Interviewer: How does an antibody grip a site crowded with lysine and arginine, whose long, flexible side chains have greasy stems and charged tips? The target is a helix-turn-helix protein: MGKFPERLRKLREERKMKRYILSQVCGLHSDAIRRYERGESEPDLASIIAIANFFEVSLDYLVGRADYR

The starting Fv, numbered sequentially along each chain, is: VH: QVQLVQSGGEVKKPGASVKVSCKASGYTFTNYGISWVRQAPGQGLEWMGWISPLNGKTNYEQKFQGRVTMTTDTSTGTAYMELRSLTSDDTAVYYCARDVEVYIGGISLSALDVWGQGTTVTVSS VL: DIQLTQSPDSLAVSLGERATINCKSSQSLYDKNEEDNNLAWYQQKPGQPPKLLIYWADTRESGVPDRFSGSGSGTDFTLTISSLQAEDVAVYYCQQYSSNPATFGGGTKVDIK

Predicted structure:
């Protein structure tokens, strides 16, 4: 997921959210978003869907397959 | 357009209560917390407390504990702040403001990115 | 409670010159895990609500002109207006959101000299 860390960071910063807050609101372990943004791990399907739903964006945008949200 | 619109100004006598409304629009109401901040004439800003529209959890500044009640109505996207046992020291402009924190334990605070226009409450005998 | 002390209380600056406002916190506002600071700056013009300028101590809110910048970490923070404009006449407040209750500085009034 090449663009995912970058797009995740952009969406989170537009929302003015800290990484651990986003992890918690998405039902993830508290350091999950930090690891995703650093490219240290990748979300499973449930996790990436939760993130996309929170930001109200498409999965294609989030993973870099589309430029429209 | 994200917007918070507050109810009109009020004049109250000492001992009365006031309930100020704050109608949110242009965003998902349950995704953001609501803080209430007041400003006495010629004075600075004073944080009163916070409410999560998602779960109704509140966190009040100690000096208002027992006198303030903050609520929300998610069906209308409206937050309310009621302040009881008013004195002349409660004369102020009361603001609602959008807070990023809505979920966690009710303790984490954030910057206040959108503010209502303010509601003037005057307490006089 | 975390106390914020702003200085100066008032400041007069010529048009186009730099205005510098300081905010000192009684406790560190640094978030080690997020590597940011829990401090915001607001502008308030007469008869208006406060307007968010800066959050995380150094990050400019969308739509805020480039002449506004925030800096500092830990306990000492600065708001800088690099070239003061007529519309920048206002009172400026810092706010900490590191611990409950949230608190504001006492404000700094900025006028044109």
């Amino acid at each position: 997921m090449g663009k995912f860390p970058e797009r995740l960071r952009k969406l989170r910063e537009e929302r003015k959210m800290k990484r651990y807050i986003l992890s918690q609101v998405c039902g993830l372990h508290s350091d999950a978003i930090r690891r995703y943004e650093r490219g240290e791990s990748e979300p499973d399907l449930a996790s990436i869907i939760a993130i996309a739903n929170f930001f109200e964006v498409s999965l294609d945008y989030l993973v870099g397959r589309a430029d429209y949200r | 357009q994200v917007q918070l619109v507050q109810s009109g100004g009020e004049v109250k006598k000492p001992g009365a209560s006031v309930k100020v409304s704050c109608k949110a629009s242009g965003y998902t109401f349950t995704n953001y917390g609501i803080s209430w901040v007041r400003q006495a004439p010629g004075q600075g800003l004073e944080w009163m407390g916070w409410i999560s529209p998602l779960n109704g959890k509140t966190n009040y500044e100690q000096k208002f504990q027992g006198r303030v009640t903050m609520t929300t109505d998610t069906s209308t996207g409206t937050a309310y702040m009621e302040l009881r046992s008013l004195t002349s020291d409660d004369t102020a402009v009361y603001y609602c403001a959008r807070d990023v924190e809505v979920y966690i334990g009710g303790i984490s605070l954030s910057a206040l990115d959108v503010w209502g226009q303010g509601t003037t409450v005057t307490v006089s005998s | 409670d975390i106390q914020l002390t702003q200085s100066p209380d008032s400041l007069a600056v010529s048009l186009g010159e730099r205005a510098t406002i300081n905010c000192k916190s009684s406790q560190s506002l640094y978030d080690k895990n997020e590597e940011d600071n829990n401090l915001a700056w607001y502008q308030q013009k007469p008869g208006q609500p406060p307007k968010l300028l800066i959050y995380w101590a150094d990050t400019r809110e969308s739509g805020v002109p480039d002449r506004f910048s925030g800096s500092g970490s830990g306990t000492d923070f600065t708001l800088t207006i690099s070239s003061l404009q007529a519309e920048d006449v206002a009172v400026y407040y810092c706010q900490q959101y590191s611990s409950n209750p949230a608190t504001f500085g006492g404000g700094t009034k900025v006028d044109i000299k």

Designer: It can pair with the charges, pack against the stems or hydrogen-bond to the backbone. Every structure and binding effect here, however plausible, is computed rather than measured. Binder residues carry VH or VL; the rest are the target's.

Interviewer: VH Y103, in CDR-H3, grazes V25, and framework VL Y55 lies against K16. Would VH Y103T + VL Y55W give me a better binder?

Designer: No, a roughly equivalent one is predicted, so the start remains our template. The threonine meets I21, and the tryptophan apparently just takes over the tyrosine's job on K16.

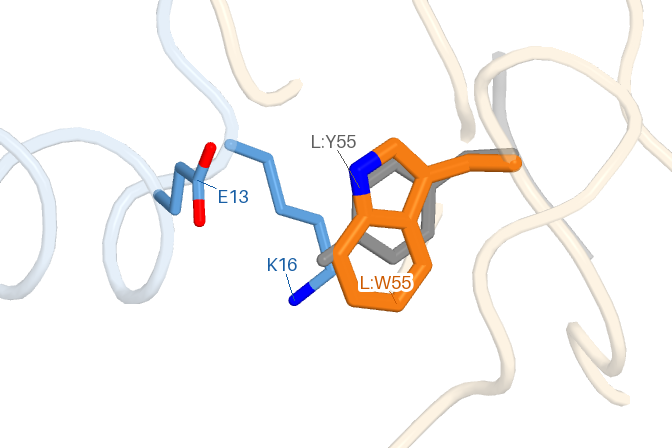
VL Y55W beside E13 and K16, with old side chains gray, new ones orange and target residues blue. Only one of the repeated predictions is pictured each time, with dashes for its possible hydrogen bonds; the discussion ignores those that don't recur across predictions.

Interviewer: VH Y32 hydrogen-bonds to R15, VL E34 grips K18 through Y20, and VL N38 hydrogen-bonds to K18. What happens to affinity with VH Y32R + VL E34D + VL N38G?

Designer: Predicted affinity falls sharply, and no reliable complex emerges. Arginine facing arginine, a shorter acid and a missing amide could each contribute.

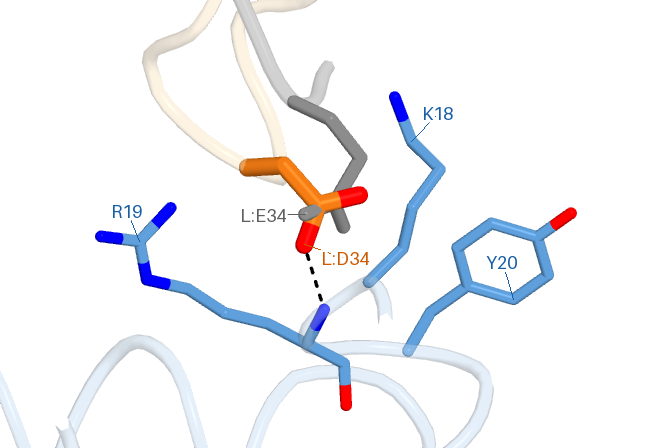
VL E34D with K18, R19 and Y20.

Interviewer: VH Y32, in CDR-H1, also rests its ring on R15. How would you characterise VH Y32H alone?

Designer: Unfavourable: modelled binding suffers, and the placement becomes uncertain. Histidine's smaller ring probably offers arginine less surface and cannot reach as far as the tyrosine hydroxyl.

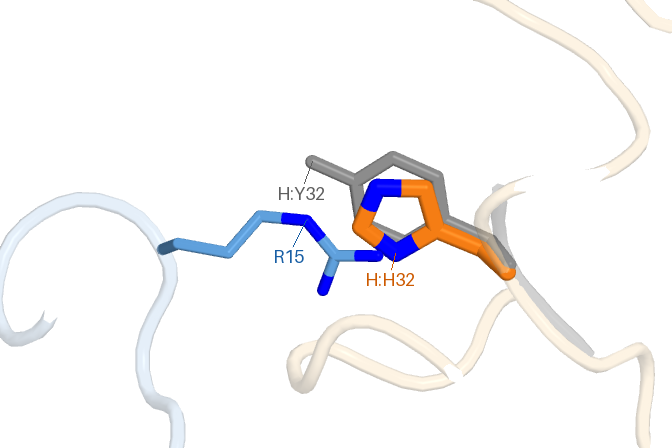
VH Y32H near R15, laid onto the template's pose.

Interviewer: VH D113, in CDR-H3, forms a salt bridge with K16. Does VH Y32Q + VH D113Q weaken the hold?

Designer: Yes, the predicted hold is greatly reduced, with no dependable pose. Losing both the ring at R15 and a charge at K16 plausibly undermines neighbouring anchors.

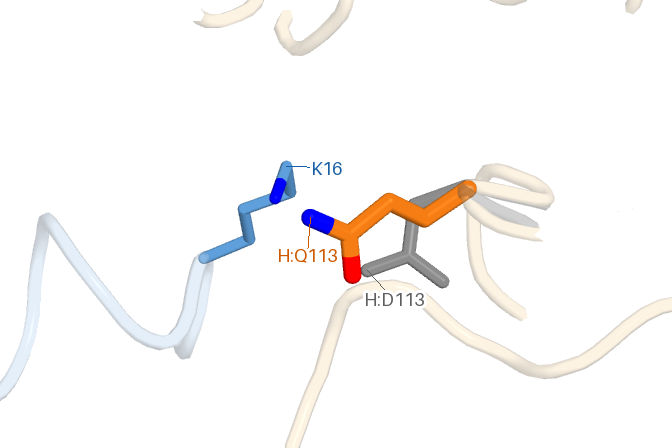
VH D113Q near K16, superimposed on the template's pose.

Interviewer: In CDR-H1, VH T28 brushes E56, and the VH N31 backbone hydrogen-bonds to R15. Would VH T28V + VH N31M + VH D113N improve the binder?

Designer: No, a much worse one is expected, without a settled pose. Asparagine keeps aspartate's shape but not its charge for K16, though the two polar-to-greasy swaps may also matter.

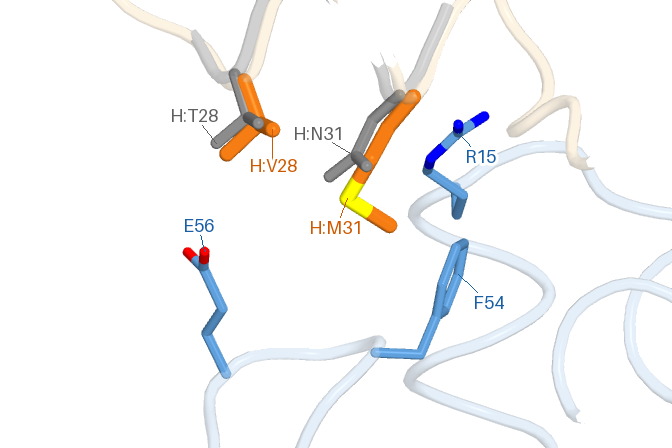
VH N31M and VH T28V with R15, F54 and E56, laid onto the template's pose.

Interviewer: What does VH N31E + VH Y32Q, changing both of those R15 partners, do to affinity?

Designer: Computed affinity drops steeply, and the docking is unreliable. Any attraction between the new acid and R15 seems insufficient to replace the ring.

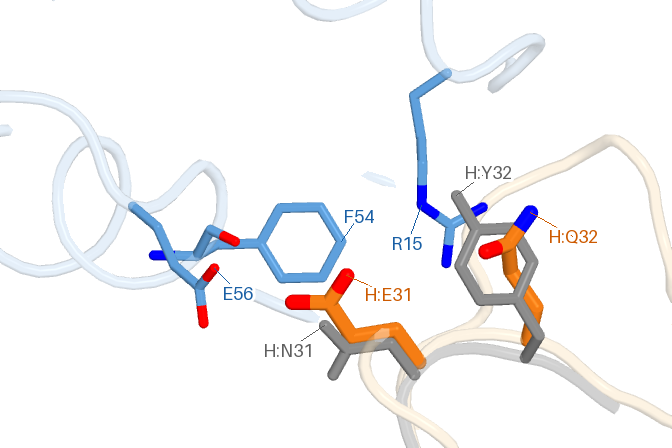
VH N31E and VH Y32Q with R15, F54 and E56, superimposed on the template's pose.

Interviewer: In CDR-H3, VH V100 contacts K16 and M17, and VH E101 contacts I21. What is the effect of VH V100S + VH E101Q + VL Y55W, which also changes the ring on K16?

Designer: Favourable: predicted binding improves, and this becomes the template. The serine makes no lasting contact, the glutamine lies on M17, and the tryptophan spans E13 and K16. A neutral amide may suit the greasy M17 and I21 patch better than an acid, but no mutation is isolated.

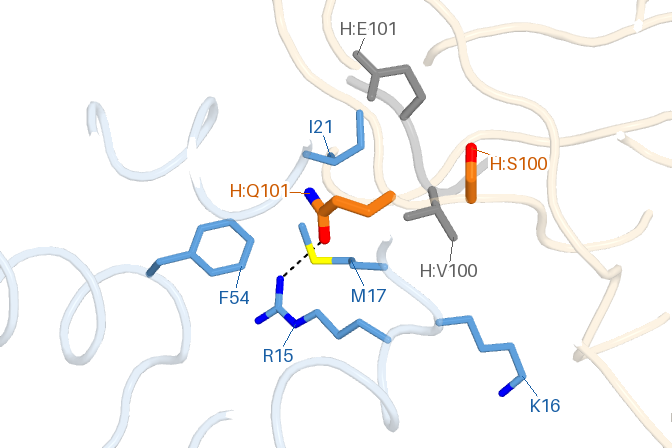
VH E101Q and VH V100S with R15, K16, M17, I21 and F54.

Interviewer: Further along CDR-H3, VH S108 has no stable contact and VH S110 only skims K16. Does VH S108G + VH S110G loosen the hold?

Designer: No, the modelled hold becomes firmer, and both are carried forward. Neither glycine engages the target, but the VH S100 backbone now hydrogen-bonds to R15 and VH N31 gains F54, while VH Q101 leaves M17. Glycine's freedom perhaps lets the loop settle differently.

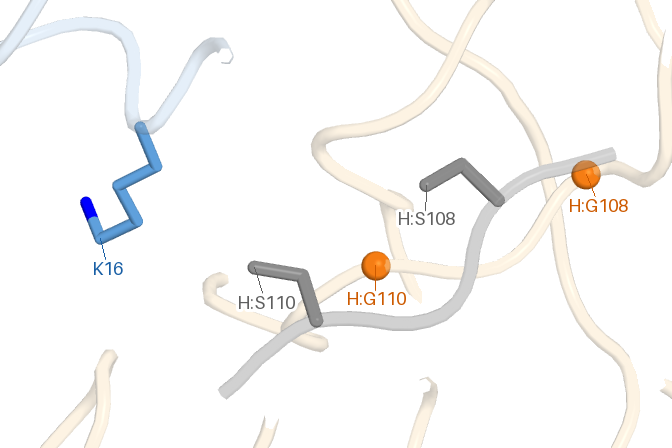
VH S110G and VH S108G with K16.

Interviewer: VH S100 now also sits against K16. Would ordering VH S100L get me a better binder?

Designer: No, it is predicted to be far worse. Leucine still touches K16 and VH Y32 regains a hydrogen bond to R15, but position 100's backbone bond and the VH D113 salt bridge disappear. The bulk likely crowds this cluster.

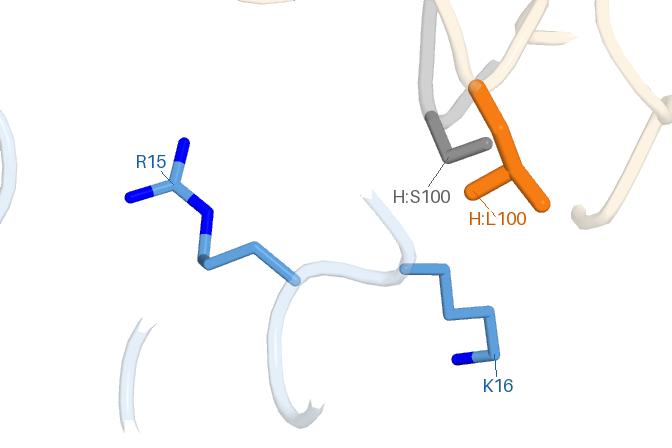
VH S100L with R15 and K16.

Interviewer: VH A111 grazes K16; in CDR-L1, VL D31 and VL E34 form salt bridges with K18 and R19, respectively. How does affinity respond to VH A111G + VL D31W + VL E34D?

Designer: Expected affinity falls heavily. The glycine makes no contact, and the tryptophan covers K18 and Y20 but cannot pair with a charge. The aspartate keeps R19 yet loses Y20, suggesting that reach matters as well as charge.

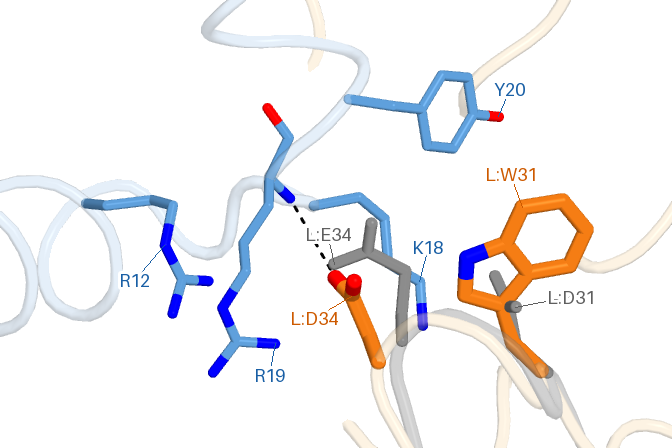
VL E34D and VL D31W with R12, K18, R19 and Y20.

Interviewer: VH V102 lightly touches R15, M17 and V25, while VL E61, in CDR-L2, pairs with K16, as VH D113 does. Characterise VH V102A + VH D113L + VL E61D.

Designer: Strongly unfavourable in the prediction, with no trustworthy pose. One acid serving K16 is removed and the other shortened, which may leave its charge poorly compensated.

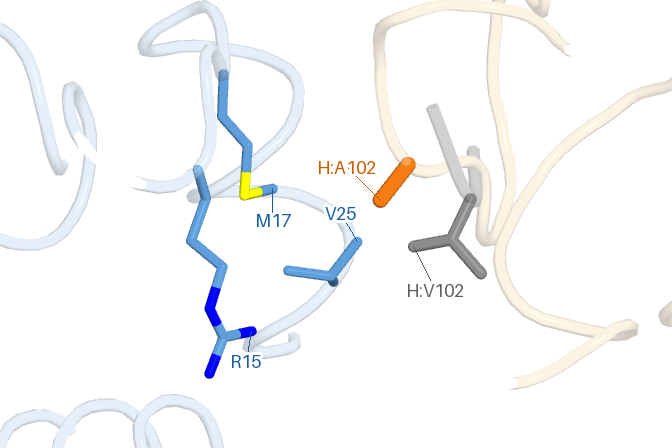
VH V102A with R15, M17 and V25.

Interviewer: Does VH A111Y alone, replacing that alanine at the edge of K16, reduce the hold?

Designer: Yes, the computed hold is much weaker and the placement doubtful. There is probably no room for a ring among the residues surrounding K16.

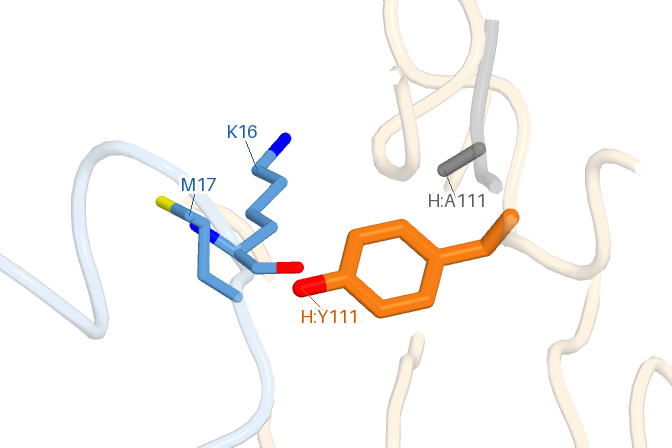
VH A111Y with K16 and M17.

Interviewer: VH Q101 now rests on I21, and VL E34 bonds to the R19 and Y20 backbone besides pairing with R19. Would VH Q101M + VL E34K make a better binder?

Designer: No, a far worse one is predicted, with no convincing complex. Lysine would face K18 and R19 with like charge, the likelier culprit, though the methionine isn't tested separately.

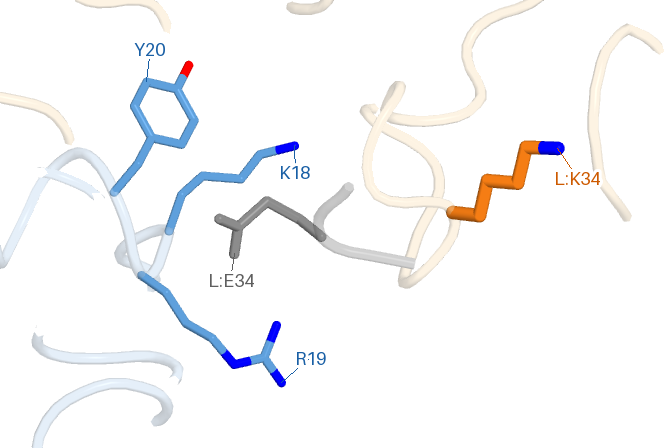
VL E34K with K18, R19 and Y20, laid onto the template's pose.

Interviewer: VH N31, VH Y32 and VH S100 all meet R15, and the asparagine also holds F54. What happens to affinity with VH N31T + VH Y32I + VH S100Q?

Designer: Modelled affinity falls a long way. All three still touch R15, but the threonine loses F54, and both position 100 and VL W56 come off K16. Merely touching R15 seems not to be enough.

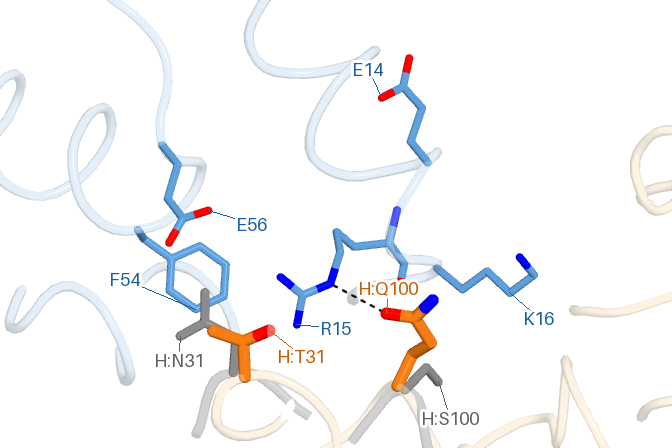
VH S100Q and VH N31T with E14, R15, K16, F54 and E56.

Interviewer: VL D36 forms a salt bridge with K18, and VL W55 covers E13 and K16. How would you describe VL D36T + VL W55N?

Designer: Very unfavourable: predicted binding suffers badly. The threonine disengages and the asparagine hardly reaches K16. VL D31 and VL N38 also release K18, despite new bonds from CDR-H3, so the lysine's partners may depend on one another.

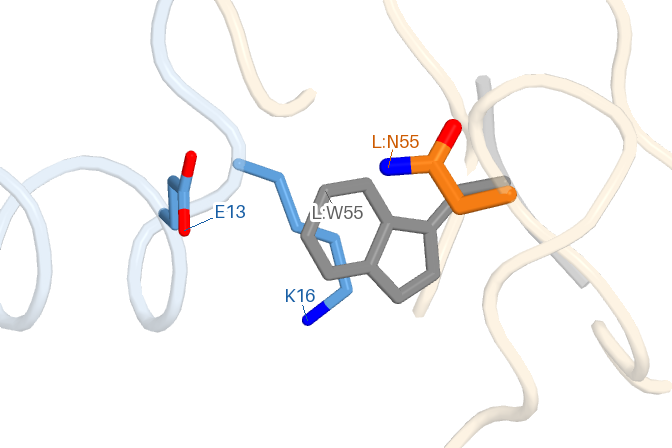
VL W55N with E13 and K16.

Interviewer: Is the hold reduced by VH S100N + VL N38G + VL W55Y, at residues touching R15 and K16, K18, and E13 and K16, respectively?

Designer: Yes, it is predicted to weaken. The asparagine preserves serine's contacts, but the glycine gives up the K18 hydrogen bond, the tyrosine misses E13, and VH D113 no longer packs against K16. These losses may add up.

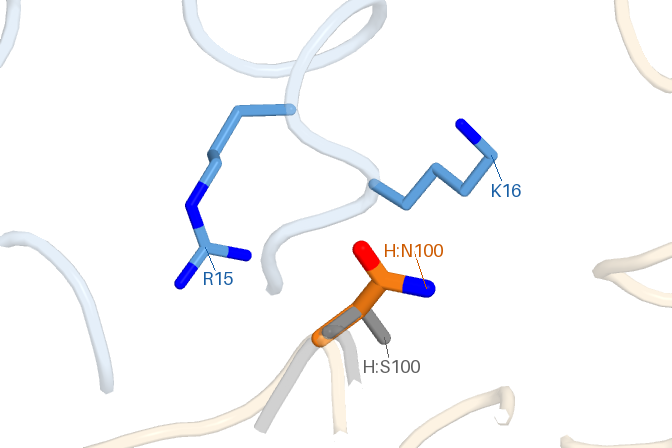
VH S100N with R15 and K16.

Interviewer: In this template VH Y103 lies against I21 and Q24, hydrogen-bonding to the latter. Would VH Y103T alone give me a better binder?

Designer: Yes, a better one is predicted, and it becomes the template. Threonine keeps only I21, but VH Q101 gains M17 and the K18 backbone, and VL E35 pairs with R38. The smaller residue may let the loop seat more closely. It brought no gain alongside VL Y55W at the start, so context appears to matter.

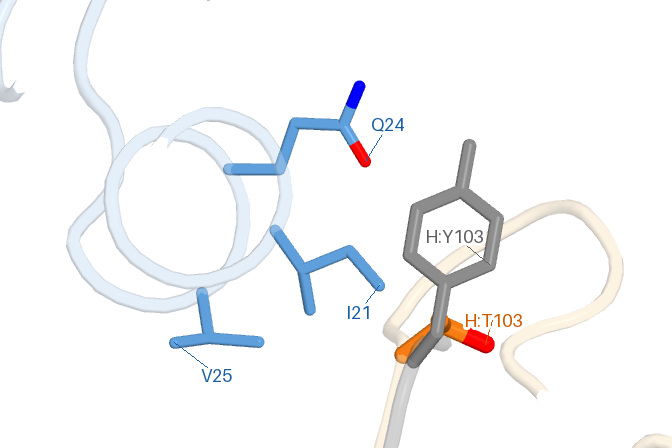
VH Y103T with I21, Q24 and V25.

Interviewer: Which design is best overall?

Designer: That one, combining VH V100S + E101Q + Y103T + S108G + S110G with VL Y55W. It is predicted to bind far better than the start, with moderate confidence in the interface. Its sequence is: VH: QVQLVQSGGEVKKPGASVKVSCKASGYTFTNYGISWVRQAPGQGLEWMGWISPLNGKTNYEQKFQGRVTMTTDTSTGTAYMELRSLTSDDTAVYYCARDSQVTIGGIGLGALDVWGQGTTVTVSS VL: DIQLTQSPDSLAVSLGERATINCKSSQSLYDKNEEDNNLAWYQQKPGQPPKLLIWWADTRESGVPDRFSGSGSGTDFTLTISSLQAEDVAVYYCQQYSSNPATFGGGTKVDIK

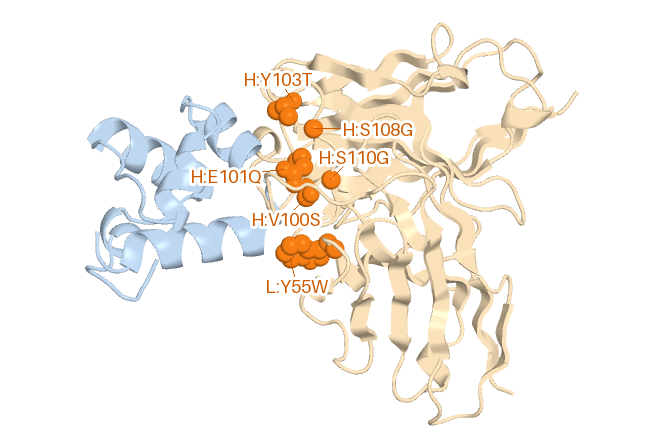
The whole final complex, with the target pale blue, the binder pale orange and side chains that differ from the start as orange spheres.

Interviewer: What does this target want from a binder?

Designer: The predictions favour well-placed partners for the basic stretch from R15 to R19. R15 prefers tyrosine at VH 32, with VH N31 alongside reaching F54. K16 takes acids at VH 113 and VL 61, and aromatic rings at VL 55 and 56. K18 takes VL D31, D36 and N38, while R19 and Y20 suit the long acid at VL 34.

In CDR-H3 they favour a small residue at 100, a neutral amide at 101, threonine at 103, and glycines at 108 and 110. They disfavour bulk at VH 100 or 111, replacing VH Y32, and removing, shortening or reversing the acids, though the evidence on those acids comes entirely from combined mutations.